# Mutating an antibody Fv against a Hyloidea cystatin domain-containing protein

Target, a cystatin domain-containing protein from Hyloidea: MAGTTNEQAGEPIPHRLGGFGDEKPATEEIQEIVDSVKYDFLKQSGANATKFVALYYQSQVVAGTNYRIKVDIGGDCYCLEIFVPLPYTGNKPELTSYKKKETCKDVCHS

Starting Fv, numbered sequentially along each chain: VH: QVQLVQSGAEVKKPGASVKVSCKASGYTFSLRNYNWVRQAPGQGLEWIGVISPLQDATWLDQKFKDRVTITVDKSTSTAYMELSSLRSEDTAVYYCARSPIFENYIDYWGQGTLVTVSS VL: EIVLTQSPATLSLSPGERATLSCRASESLDDGENVEFNWFQQKPGQPPKLLIHATSNLASGVPSRFSGSGSGTDFTLTISSLEPEDFAVYFCQQVSNGTSTFGGGTKVEIK

Computed backbone of the complex, before any changes:
């Protein structure tokens, strides 16, 4: 149970406000997150998706978790920002923004 | 098949601590949240708290806040609840119970663990 | 904290009869802070089993003779025609903003 995270710090300092972590390959859990906002994304973006597959993600701890998830939609790549609230708050994951990317190779940036 | 298998019954003296384990199998551990609920003999159900393995986030009922620690070990797909400073009124069956990660209802319960506190 | 009061404490009925179980909340659950209201069945020596979630949604595998309804402070579980396996204890549960409470239970017993 020893603290092994890079976030061992004491009191909050502005430049240490729990920034996004390193990019990681998507997992089954990350795919579940993107699936939960798929309808909202398609409605808002007007994108024509032939698939909806999470590739990579970064995460940031807040009162909940902000995710940046790189998603391959078949021919196009998008970076989705999704907020996952804490359990028992009643809110579902929320698509907070999206950006079309020129290539699926680049890390998602804000 | 879905299973939540809890550790065996415990007999404790007042002032001791107990740690109950709950091993999950048959599904992806981190796609569920884990509740702890207890039931004193002949009594109703009392919610203790919930933990999200995905978010490492925990809520505890206020009455347990200073005495309960809920944790998970993702590598073994196991949830834990530790209750300290035991009293005789803590004698109960302790259940782990899971919820889907984006839902707020319990869809499966472990078999329960009897903890008896006697002097 | 929201207190759930179930009534009656014991309901003595015969197979084939209709059972109506009440759960009253100490404050209205319509204010947006309440995010779930559930019903569970428990038989002796067994863990509870989910019957109803979201006030009225029947859980998977639960017979259609069970139904739930309610709003505000008053919630009801109805068993339209009791079967022998329905004689058990029933608990209501609410979930609000990071916490949860259960009612004290209603025992449905054979008359």
């Amino acid at each position: 149970m020893a603290g092994t995270t890079n976030e061992q710090a004491g009191e909050p300092i502005p430049h240490r406000l729990g920034g996004f972590g390193d990019e990681k390959p998507a997992t089954e859990e990350i795919q579940e997150i993107v699936d939960s906002v798929k309808y909202d994304f398609l409605k808002q973006s007007g994108a024509n998706a032939t698939k909806f597959v999470a590739l990579y993600y970064q995460s940031q701890v807040v009162a909940g978790t902000n995710y940046r998830i790189k998603v391959d939609i078949g021919g196009d790549c998008y970076c989705l920002e999704i907020f996952v609230p804490l359990p028992y708050t009643g809110n579902k994951p929320e698509l907070t923004s999206y950006k079309k990317k020129e290539t699926c190779k680049d890390v998602c940036h804000s | 098949q879905v299973q939540l298998v809890q550790s065996g019954a415990e007999v404790k003296k007042p002032g001791a601590s107990v740690k109950v384990s709950c091993k999950a199998s048959g599904y992806t551990f981190s796609l569920r949240n884990y509740n702890w609920v207890r039931q004193a003999p002949g009594q109703g159900l009392e919610w203790i708290g919930v933990i999200s393995p995905l978010q490492d986030a925990t809520w505890l009922d206020q009455k347990f806040k200073d005495r309960v620690t809920i944790t998970v070990d993702k590598s073994t797909s196991t949830a834990y609840m530790e209750l300290s400073s035991l009293r005789s009124e803590d004698t109960a069956v302790y259940y782990c119970a899971r919820s889907p990660i984006f839902e707020n209802y319990i869809d499966y319960w472990g078999q329960g663990t009897l903890v008896t506190v006697s002097s | 904290e929201i207190v759930l009061t179930q009534s009656p404490a014991t309901l003595s009925l015969s197979p084939g009869e209709r059972a109506t179980l009440s759960c009253r909340a100490s404050e209205s659950l319509d204010d947006g802070e309440n995010v779930e209201f559930n019903w569970f069945q428990q038989k002796p020596g067994q863990p509870p089993k989910l019957l109803i979630h979201a006030t009225s949604n029947l859980a998977s595998g639960v017979p259609s003779r069970f139904s739930g309804s309610g709003s505000g402070t008053d919630f009801t579980l109805t068993i339209s025609s009791l079967e022998p396996e329905d004689f058990a204890v029933y608990f209501c549960q609410q979930v609000s903003n990071g916490t949860s409470t259960f009612g004290g239970g209603t025992k449905v017993e054979i008359k």

All structures and binding outcomes here are computational predictions, and none came from an assay.

## Heavy-chain Trp59 to Phe, light-chain Asn97 to Arg

The calculation favored heavy-chain Trp59 to Phe with light-chain Asn97 to Arg, and this mutant became the current lead. In CDR-H2, Phe59 still lay against target Leu86, Pro87 and Thr89 but lacked tryptophan's hydrogen bond to the Pro87 backbone. Arg97 in CDR-L3, like asparagine, only grazed target Tyr88. Heavy-chain Asn104 gained a bond to the target Gly90 backbone, while heavy-chain Phe102 lost one to target Lys92. The smaller ring may have let the interface resettle, though neither mutation was tested alone.

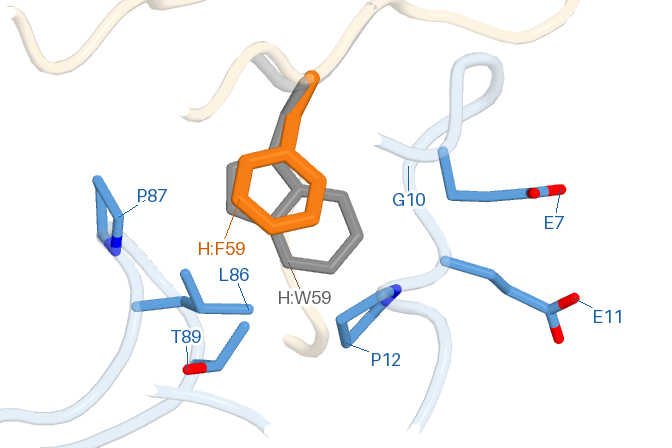
Heavy-chain Trp59 (gray, old binder overlaid on the new pose) to Phe (orange), with target residues including Leu86, Pro87 and Thr89 in blue. The close-ups each come from a single predicted structure, whose polar contacts are dashed; some don't hold up in repeat predictions, and the text doesn't count them.

## Heavy-chain Ser30 to Thr, light-chain Thr99 to Pro

Heavy-chain Ser30 to Thr with light-chain Thr99 to Pro was disfavored. Thr30 in CDR-H1 preserved the hydrogen bond to target Glu29, while Pro99 gave up a faint contact with target Tyr88. The pose shifted, moving heavy-chain Phe59 from target Leu86 and Pro87 to Tyr88. The contacts did not show which mutation was responsible.

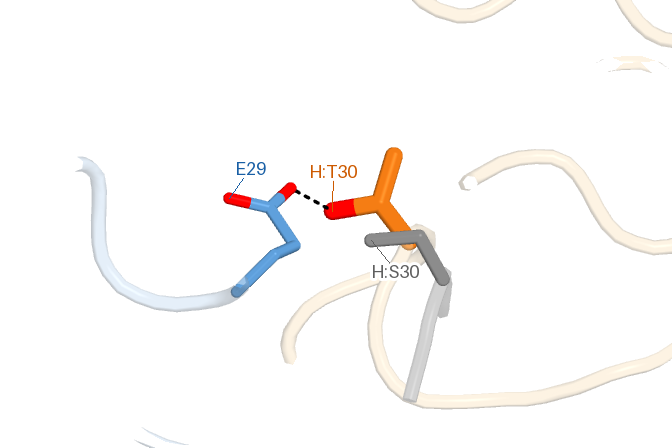
Heavy-chain Ser30 to Thr, with target Glu29.

## Heavy-chain Phe102 to Tyr

With heavy-chain Phe102 to Tyr, the calculation was essentially indifferent, so the current lead stayed. This CDR-H3 ring had nestled among target Glu32, Ile33, Ser36, Val84 and Pro93. In a different pose, tyrosine retained all but Ser36 and hydrogen-bonded to target Glu29. The added hydroxyl found a partner without bringing a net gain.

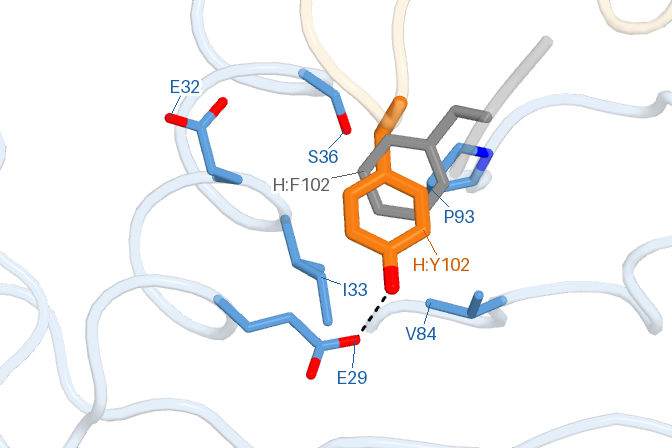
Heavy-chain Phe102 to Tyr, with target Glu29, Glu32, Ile33, Ser36, Val84 and Pro93.

## Light-chain Glu36 to Gln, Val95 to Thr, Thr99 to Pro

Light-chain Glu36 to Gln, Val95 to Thr and Thr99 to Pro were together favored, and all were carried forward. Glu36 in CDR-L1 had no stable partner, but glutamine, whose amide can donate a hydrogen bond, reached the target Thr89 backbone. Thr95 loosened valine's contact with target Tyr88, and Pro99 made no lasting contact. As the pose shifted, heavy-chain Phe59 met Tyr88, heavy-chain Asn35 and Trp47 left it, and heavy-chain Asn104 also bonded to the Thr89 backbone. The new backbone bonds plausibly outweighed the losses.

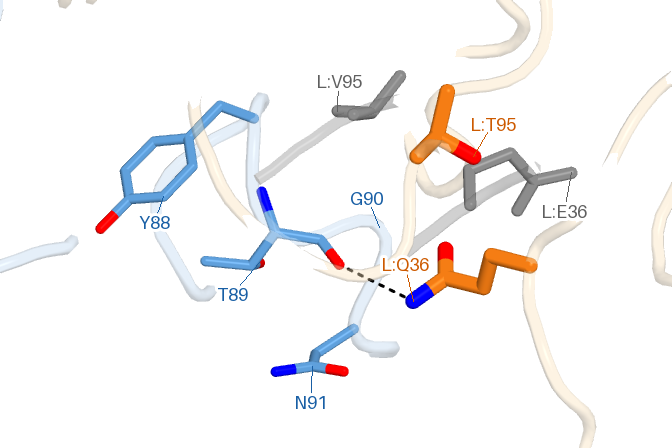
Light-chain Glu36 to Gln and Val95 to Thr, with target Tyr88, Thr89, Gly90 and Asn91.

## Heavy-chain Asn33 to Met, Asp56 to Glu, Phe102 to Tyr

Combining heavy-chain Asn33 to Met, Asp56 to Glu and Phe102 to Tyr was strongly disfavored, and no reliable complex emerged. Asn33 had only brushed target Pro87, and Asp56 target Thr4 and Thr5. Since Tyr102 alone had been tolerated in an earlier lead, the two longer side chains, or the combination, were likelier causes.

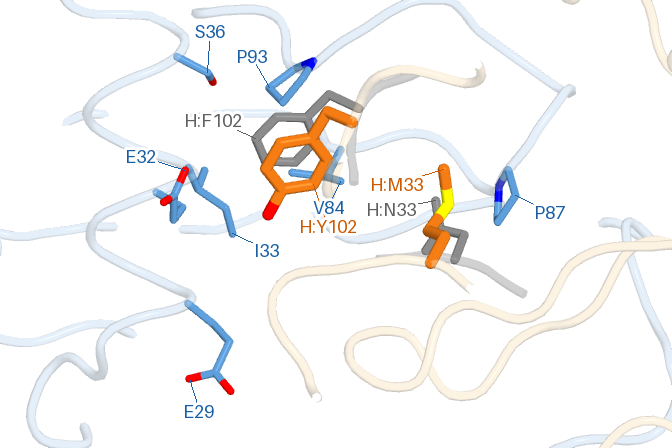
Heavy-chain Phe102 to Tyr and Asn33 to Met, with target residues including Glu32, Ile33 and Pro87.

## Heavy-chain Ser30 to Lys, Phe102 to Asp

The mutant carrying heavy-chain Ser30 to Lys and Phe102 to Asp was heavily disfavored and could not be placed with confidence. Lysine replaced the small hydroxyl bonded to target Glu29. Aspartate put a negative charge where a ring had covered nonpolar residues beside target Glu32, probably the costlier change.

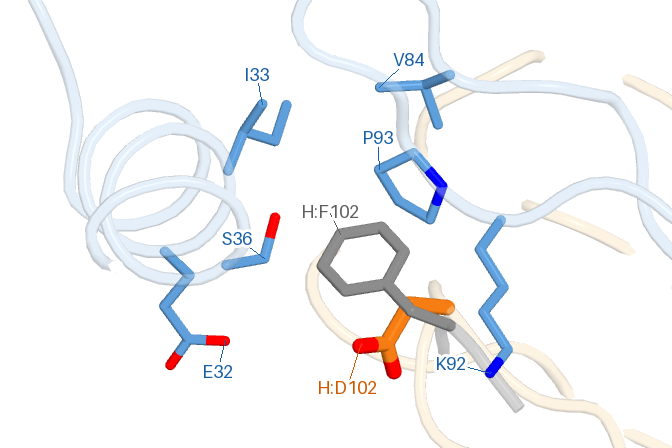
Heavy-chain Phe102 to Asp, with target Glu32, Ile33, Ser36, Val84, Lys92 and Pro93.

## Heavy-chain Ile101 to Met

Heavy-chain Ile101 to Met was favored and became the current lead. Isoleucine at this CDR-H3 position had made no consistent contact, whereas methionine rested against target Glu29 and Glu32. Its longer, flexible chain probably reached the nonpolar stems of these helix glutamates. Heavy-chain Asn33 also settled against target Pro87, although heavy-chain Phe102 lost target Val84.

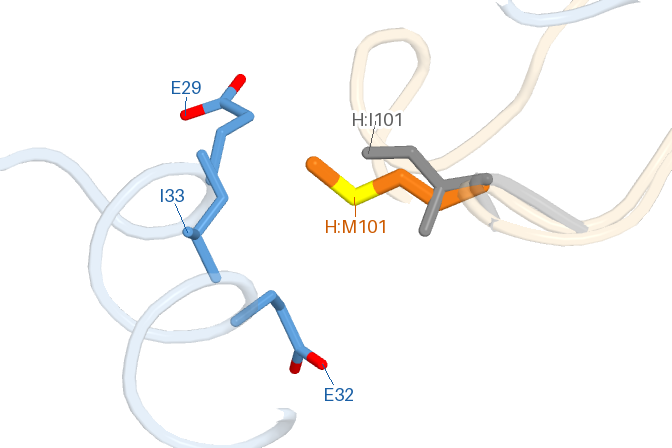
Heavy-chain Ile101 to Met, with target Glu29, Glu32 and Ile33.

## Heavy-chain Val50 to Pro

Heavy-chain Val50 to Pro was neither favored nor disfavored, and valine was retained. Both residues sat against target Tyr88 from CDR-H2, suggesting that either compact nonpolar side chain could support that ring.

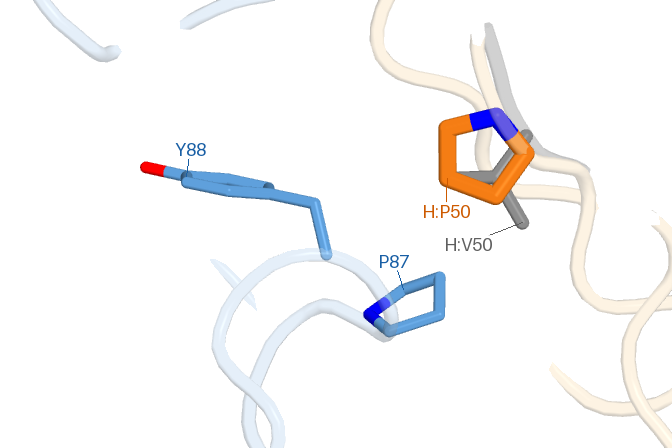
Heavy-chain Val50 to Pro, with target Pro87 and Tyr88.

## Light-chain Gln36 to Tyr

The calculation disfavored light-chain Gln36 to Tyr. Tyrosine traded the bond to the target Thr89 backbone for one to Gly90, which it also leaned against. Heavy-chain Met101 lost target Glu29 and heavy-chain Asn33 lost target Pro87, so accommodating the ring may have disturbed distant contacts.

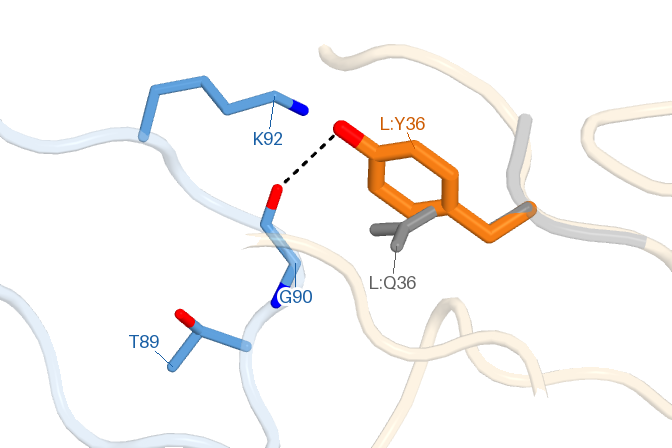
Light-chain Gln36 to Tyr, the old binder overlaid on the new pose, with target Thr89, Gly90 and Lys92.

## Light-chain Gln36 to Thr

Light-chain Gln36 to Thr was disfavored. The bond to the target Thr89 backbone disappeared and nothing replaced it. Threonine can donate a hydrogen bond but was presumably too short, so this position seemed to need glutamine's reach as well as its donor.

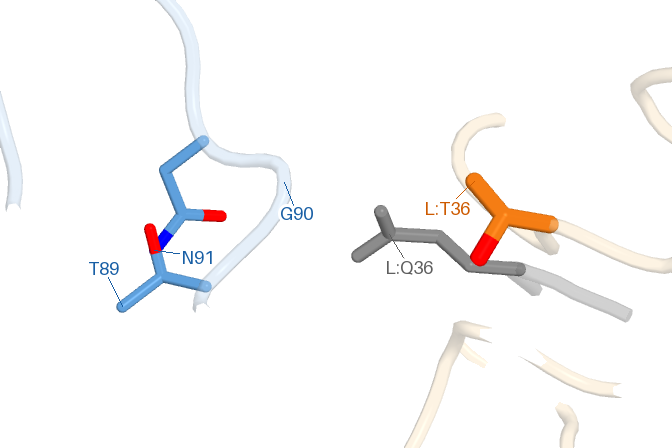
Light-chain Gln36 to Thr, with target Thr89, Gly90 and Asn91.

## Heavy-chain Gln55 to Met, Glu103 to Tyr

Pairing heavy-chain Gln55 to Met with Glu103 to Tyr gave a disfavored mutant. Gln55 in CDR-H2 had hydrogen-bonded to target Thr65 and the Val84 and Pro85 backbones, whereas methionine merely touched that region. Tyr103 in CDR-H3 lay along target Lys92 without glutamate's salt bridge. Both mutations exchanged polar pairing for packing, and either could have caused the decline.

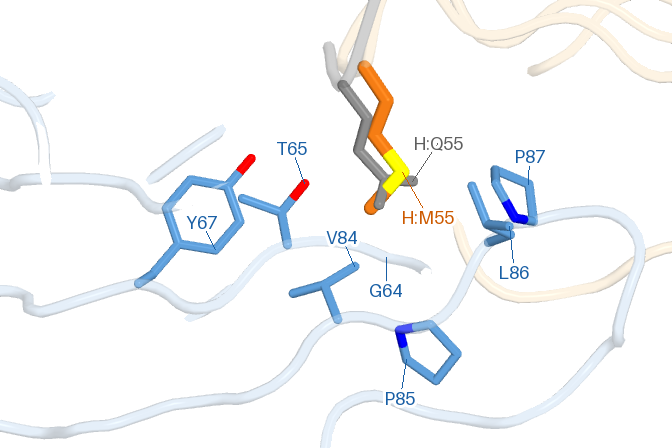
Heavy-chain Gln55 to Met, with target residues including Thr65, Val84 and Pro85.

## Heavy-chain Phe59 to Trp, Phe102 to Trp

Heavy-chain Phe59 to Trp with Phe102 to Trp was strongly disfavored. Trp59 stayed on target Tyr88, and Trp102 added target Val84 and Lys92 to phenylalanine's contacts. Heavy-chain Thr28 lost its hydrogen bond to target Glu28. These changes hardly explained so large a drop, though the bulkier rings may have fitted poorly.

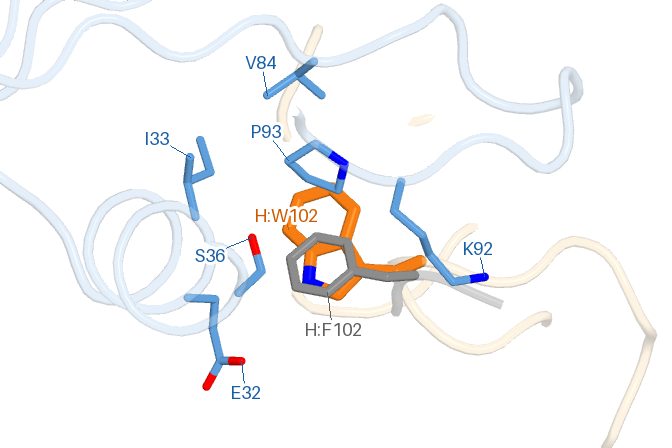
Heavy-chain Phe102 to Trp, with target Glu32, Ile33, Ser36, Val84, Lys92 and Pro93.

## Heavy-chain Ala57 to Trp

On its own, heavy-chain Ala57 to Trp was sharply disfavored. Alanine in CDR-H2 had just skimmed target Leu86, while tryptophan pressed against Leu86 and Pro12. Heavy-chain Val50 lost target Tyr88 and heavy-chain Leu54 lost target Ile33, suggesting that the large ring gained contact by displacing its own loop.

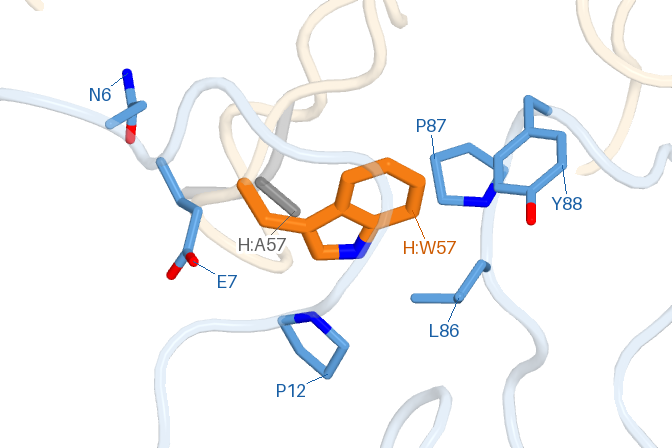
Heavy-chain Ala57 to Trp, the old binder overlaid on the new pose, with target residues including Pro12 and Leu86.

## Heavy-chain Phe59 to Trp, light-chain Gln36 to Glu and Thr95 to Ile

The calculation strongly disfavored heavy-chain Phe59 to Trp with light-chain Gln36 to Glu and Thr95 to Ile. Trp59 added target Pro87 to its Tyr88 contact, and Ile95 remained peripheral. Glu36, lacking an amide donor, lost the bond to the target Thr89 backbone and only approached target Lys92. That loss probably contributed, though restoring Trp59 was also common to this mutant and the double-tryptophan one.

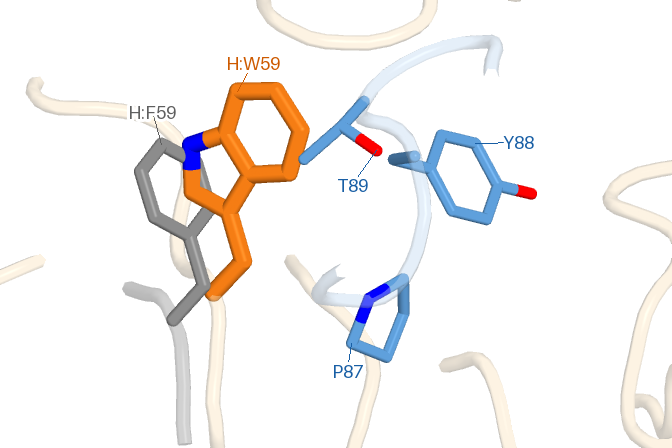
Heavy-chain Phe59 to Trp, with target Pro87, Tyr88 and Thr89.

## Heavy-chain Ala57 to Arg and Phe102 to Ala, light-chain Gly98 to Arg

Heavy-chain Ala57 to Arg and Phe102 to Ala, joined by light-chain Gly98 to Arg, were heavily disfavored, leaving the pose uncertain. Alanine removed the ring that had covered target Ile33 and Pro93, while arginines replaced tiny residues near target Leu86 and Tyr88. Lost packing, crowding or both could have been responsible.

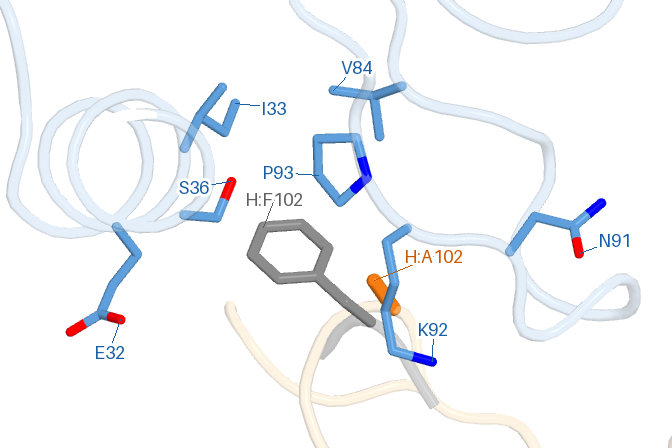
Heavy-chain Phe102 to Ala, the mutant overlaid on the earlier pose, with target residues including Ile33 and Pro93.

## Heavy-chain Leu31 to Tyr, Ser52 to Asp, Phe59 to Tyr

The mutant with heavy-chain Leu31 to Tyr, Ser52 to Asp and Phe59 to Tyr was strongly disfavored and yielded no trustworthy arrangement. Leu31 had rested on target Glu28, Glu29 and Glu32, Ser52 on target Pro87, and Phe59 on target Tyr88. Extra bulk at the helix or a charge against proline might have interfered, but the effects could not be separated.

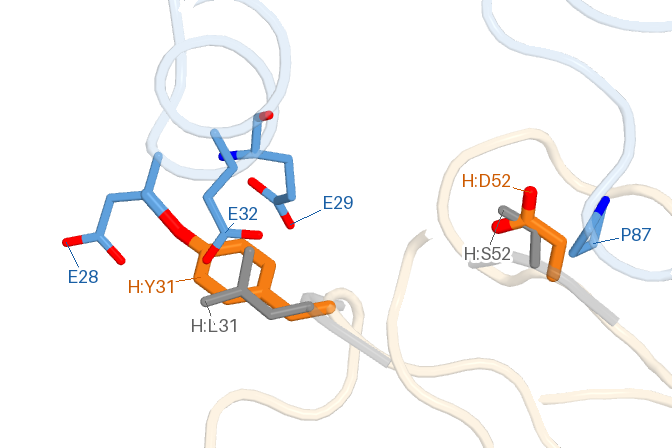
Heavy-chain Leu31 to Tyr and Ser52 to Asp, with target Glu28, Glu29, Glu32 and Pro87.

## Heavy-chain Glu103 to Asp, light-chain Glu33 to Asn

Heavy-chain Glu103 to Asp with light-chain Glu33 to Asn was favored, and both entered the current lead. Asp103 kept the salt bridge to target Lys92, and heavy-chain Phe102 regained its backbone bond to that lysine, although heavy-chain Thr28 lost its bond to target Glu28. Neither residue at light-chain position 33 held a steady contact. The shorter acid may have drawn CDR-H3 closer, but the gain belonged to the pair.

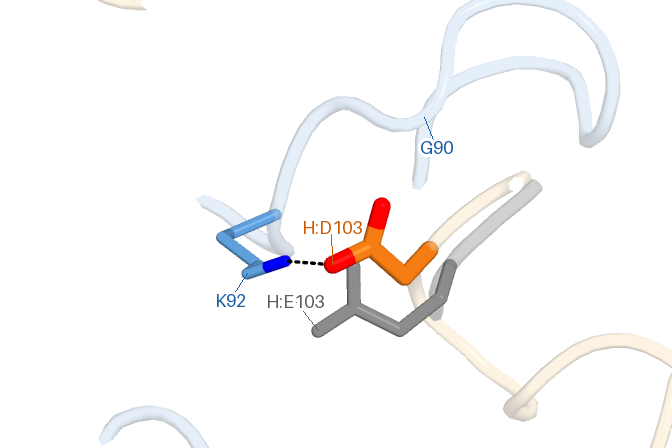
Heavy-chain Glu103 to Asp, with target Gly90 and Lys92.

## Heavy-chain Gln55 to His

The calculation disfavored heavy-chain Gln55 to His. Histidine kept the hydrogen bonds to target Thr65 and the Pro85 backbone and touched more of the surrounding surface, but lost the Val84 backbone bond. Heavy-chain Asn104 also lost its bond to target Thr89. Glutamine's flexible amide apparently matched these polar partners better than a rigid ring.

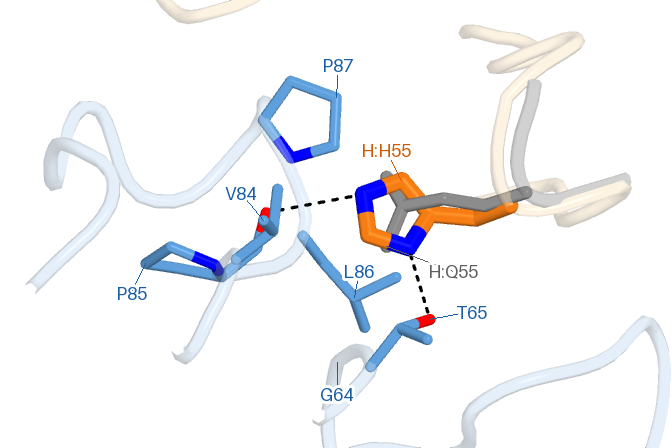
Heavy-chain Gln55 to His, the old binder overlaid on the new pose, with target residues including Thr65, Val84 and Pro85.

## The resulting design and the target's preferences

The best design overall carried heavy-chain Phe59, Met101 and Asp103 with light-chain Asn33, Gln36, Thr95, Arg97 and Pro99. The calculation favored it strongly over the start and modelled its interface confidently.

Its sequence: VH: QVQLVQSGAEVKKPGASVKVSCKASGYTFSLRNYNWVRQAPGQGLEWIGVISPLQDATFLDQKFKDRVTITVDKSTSTAYMELSSLRSEDTAVYYCARSPMFDNYIDYWGQGTLVTVSS VL: EIVLTQSPATLSLSPGERATLSCRASESLDDGNNVQFNWFQQKPGQPPKLLIHATSNLASGVPSRFSGSGSGTDFTLTISSLEPEDFAVYFCQQTSRGPSTFGGGTKVEIK

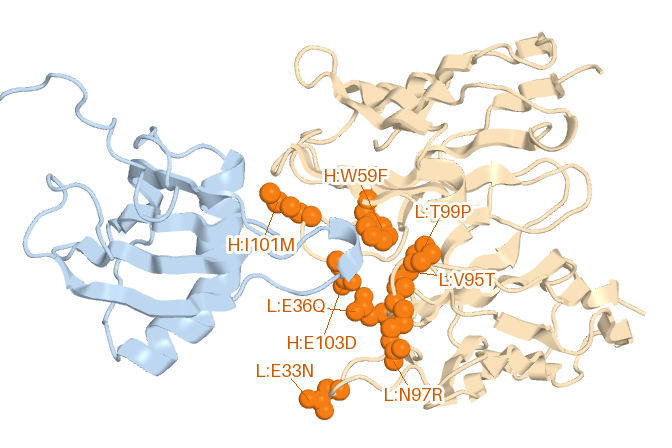
The final complex, target pale blue and binder pale orange, with side chains that differ from the start as orange spheres.

Along the target helix from Glu28 to Ser36, the predictions favored nonpolar cover from heavy-chain Leu31, Leu54 and Met101, with heavy-chain Ser30 bonding to target Glu29. Heavy-chain Phe102 bridged this helix to target Val84 and Pro93, and only tyrosine substituted without penalty in any mutant.

Around the target loop, they favored nonpolar support for target Tyr88 from heavy-chain Val50 and Phe59, and an acid at heavy-chain position 103 facing target Lys92. Exposed target backbone suited amides: heavy-chain Gln55 at Val84 and Pro85, heavy-chain Asn104 at Tyr88 and Thr89, and light-chain Gln36 at Thr89.

The predictions argued against replacing either glutamine, placing a bulky ring at heavy-chain position 57 and, less certainly, using tryptophan at heavy-chain position 59 or straying from a phenylalanine-sized ring at 102. Added contact was generally not favored when it cost established hydrogen bonds or neighboring packing.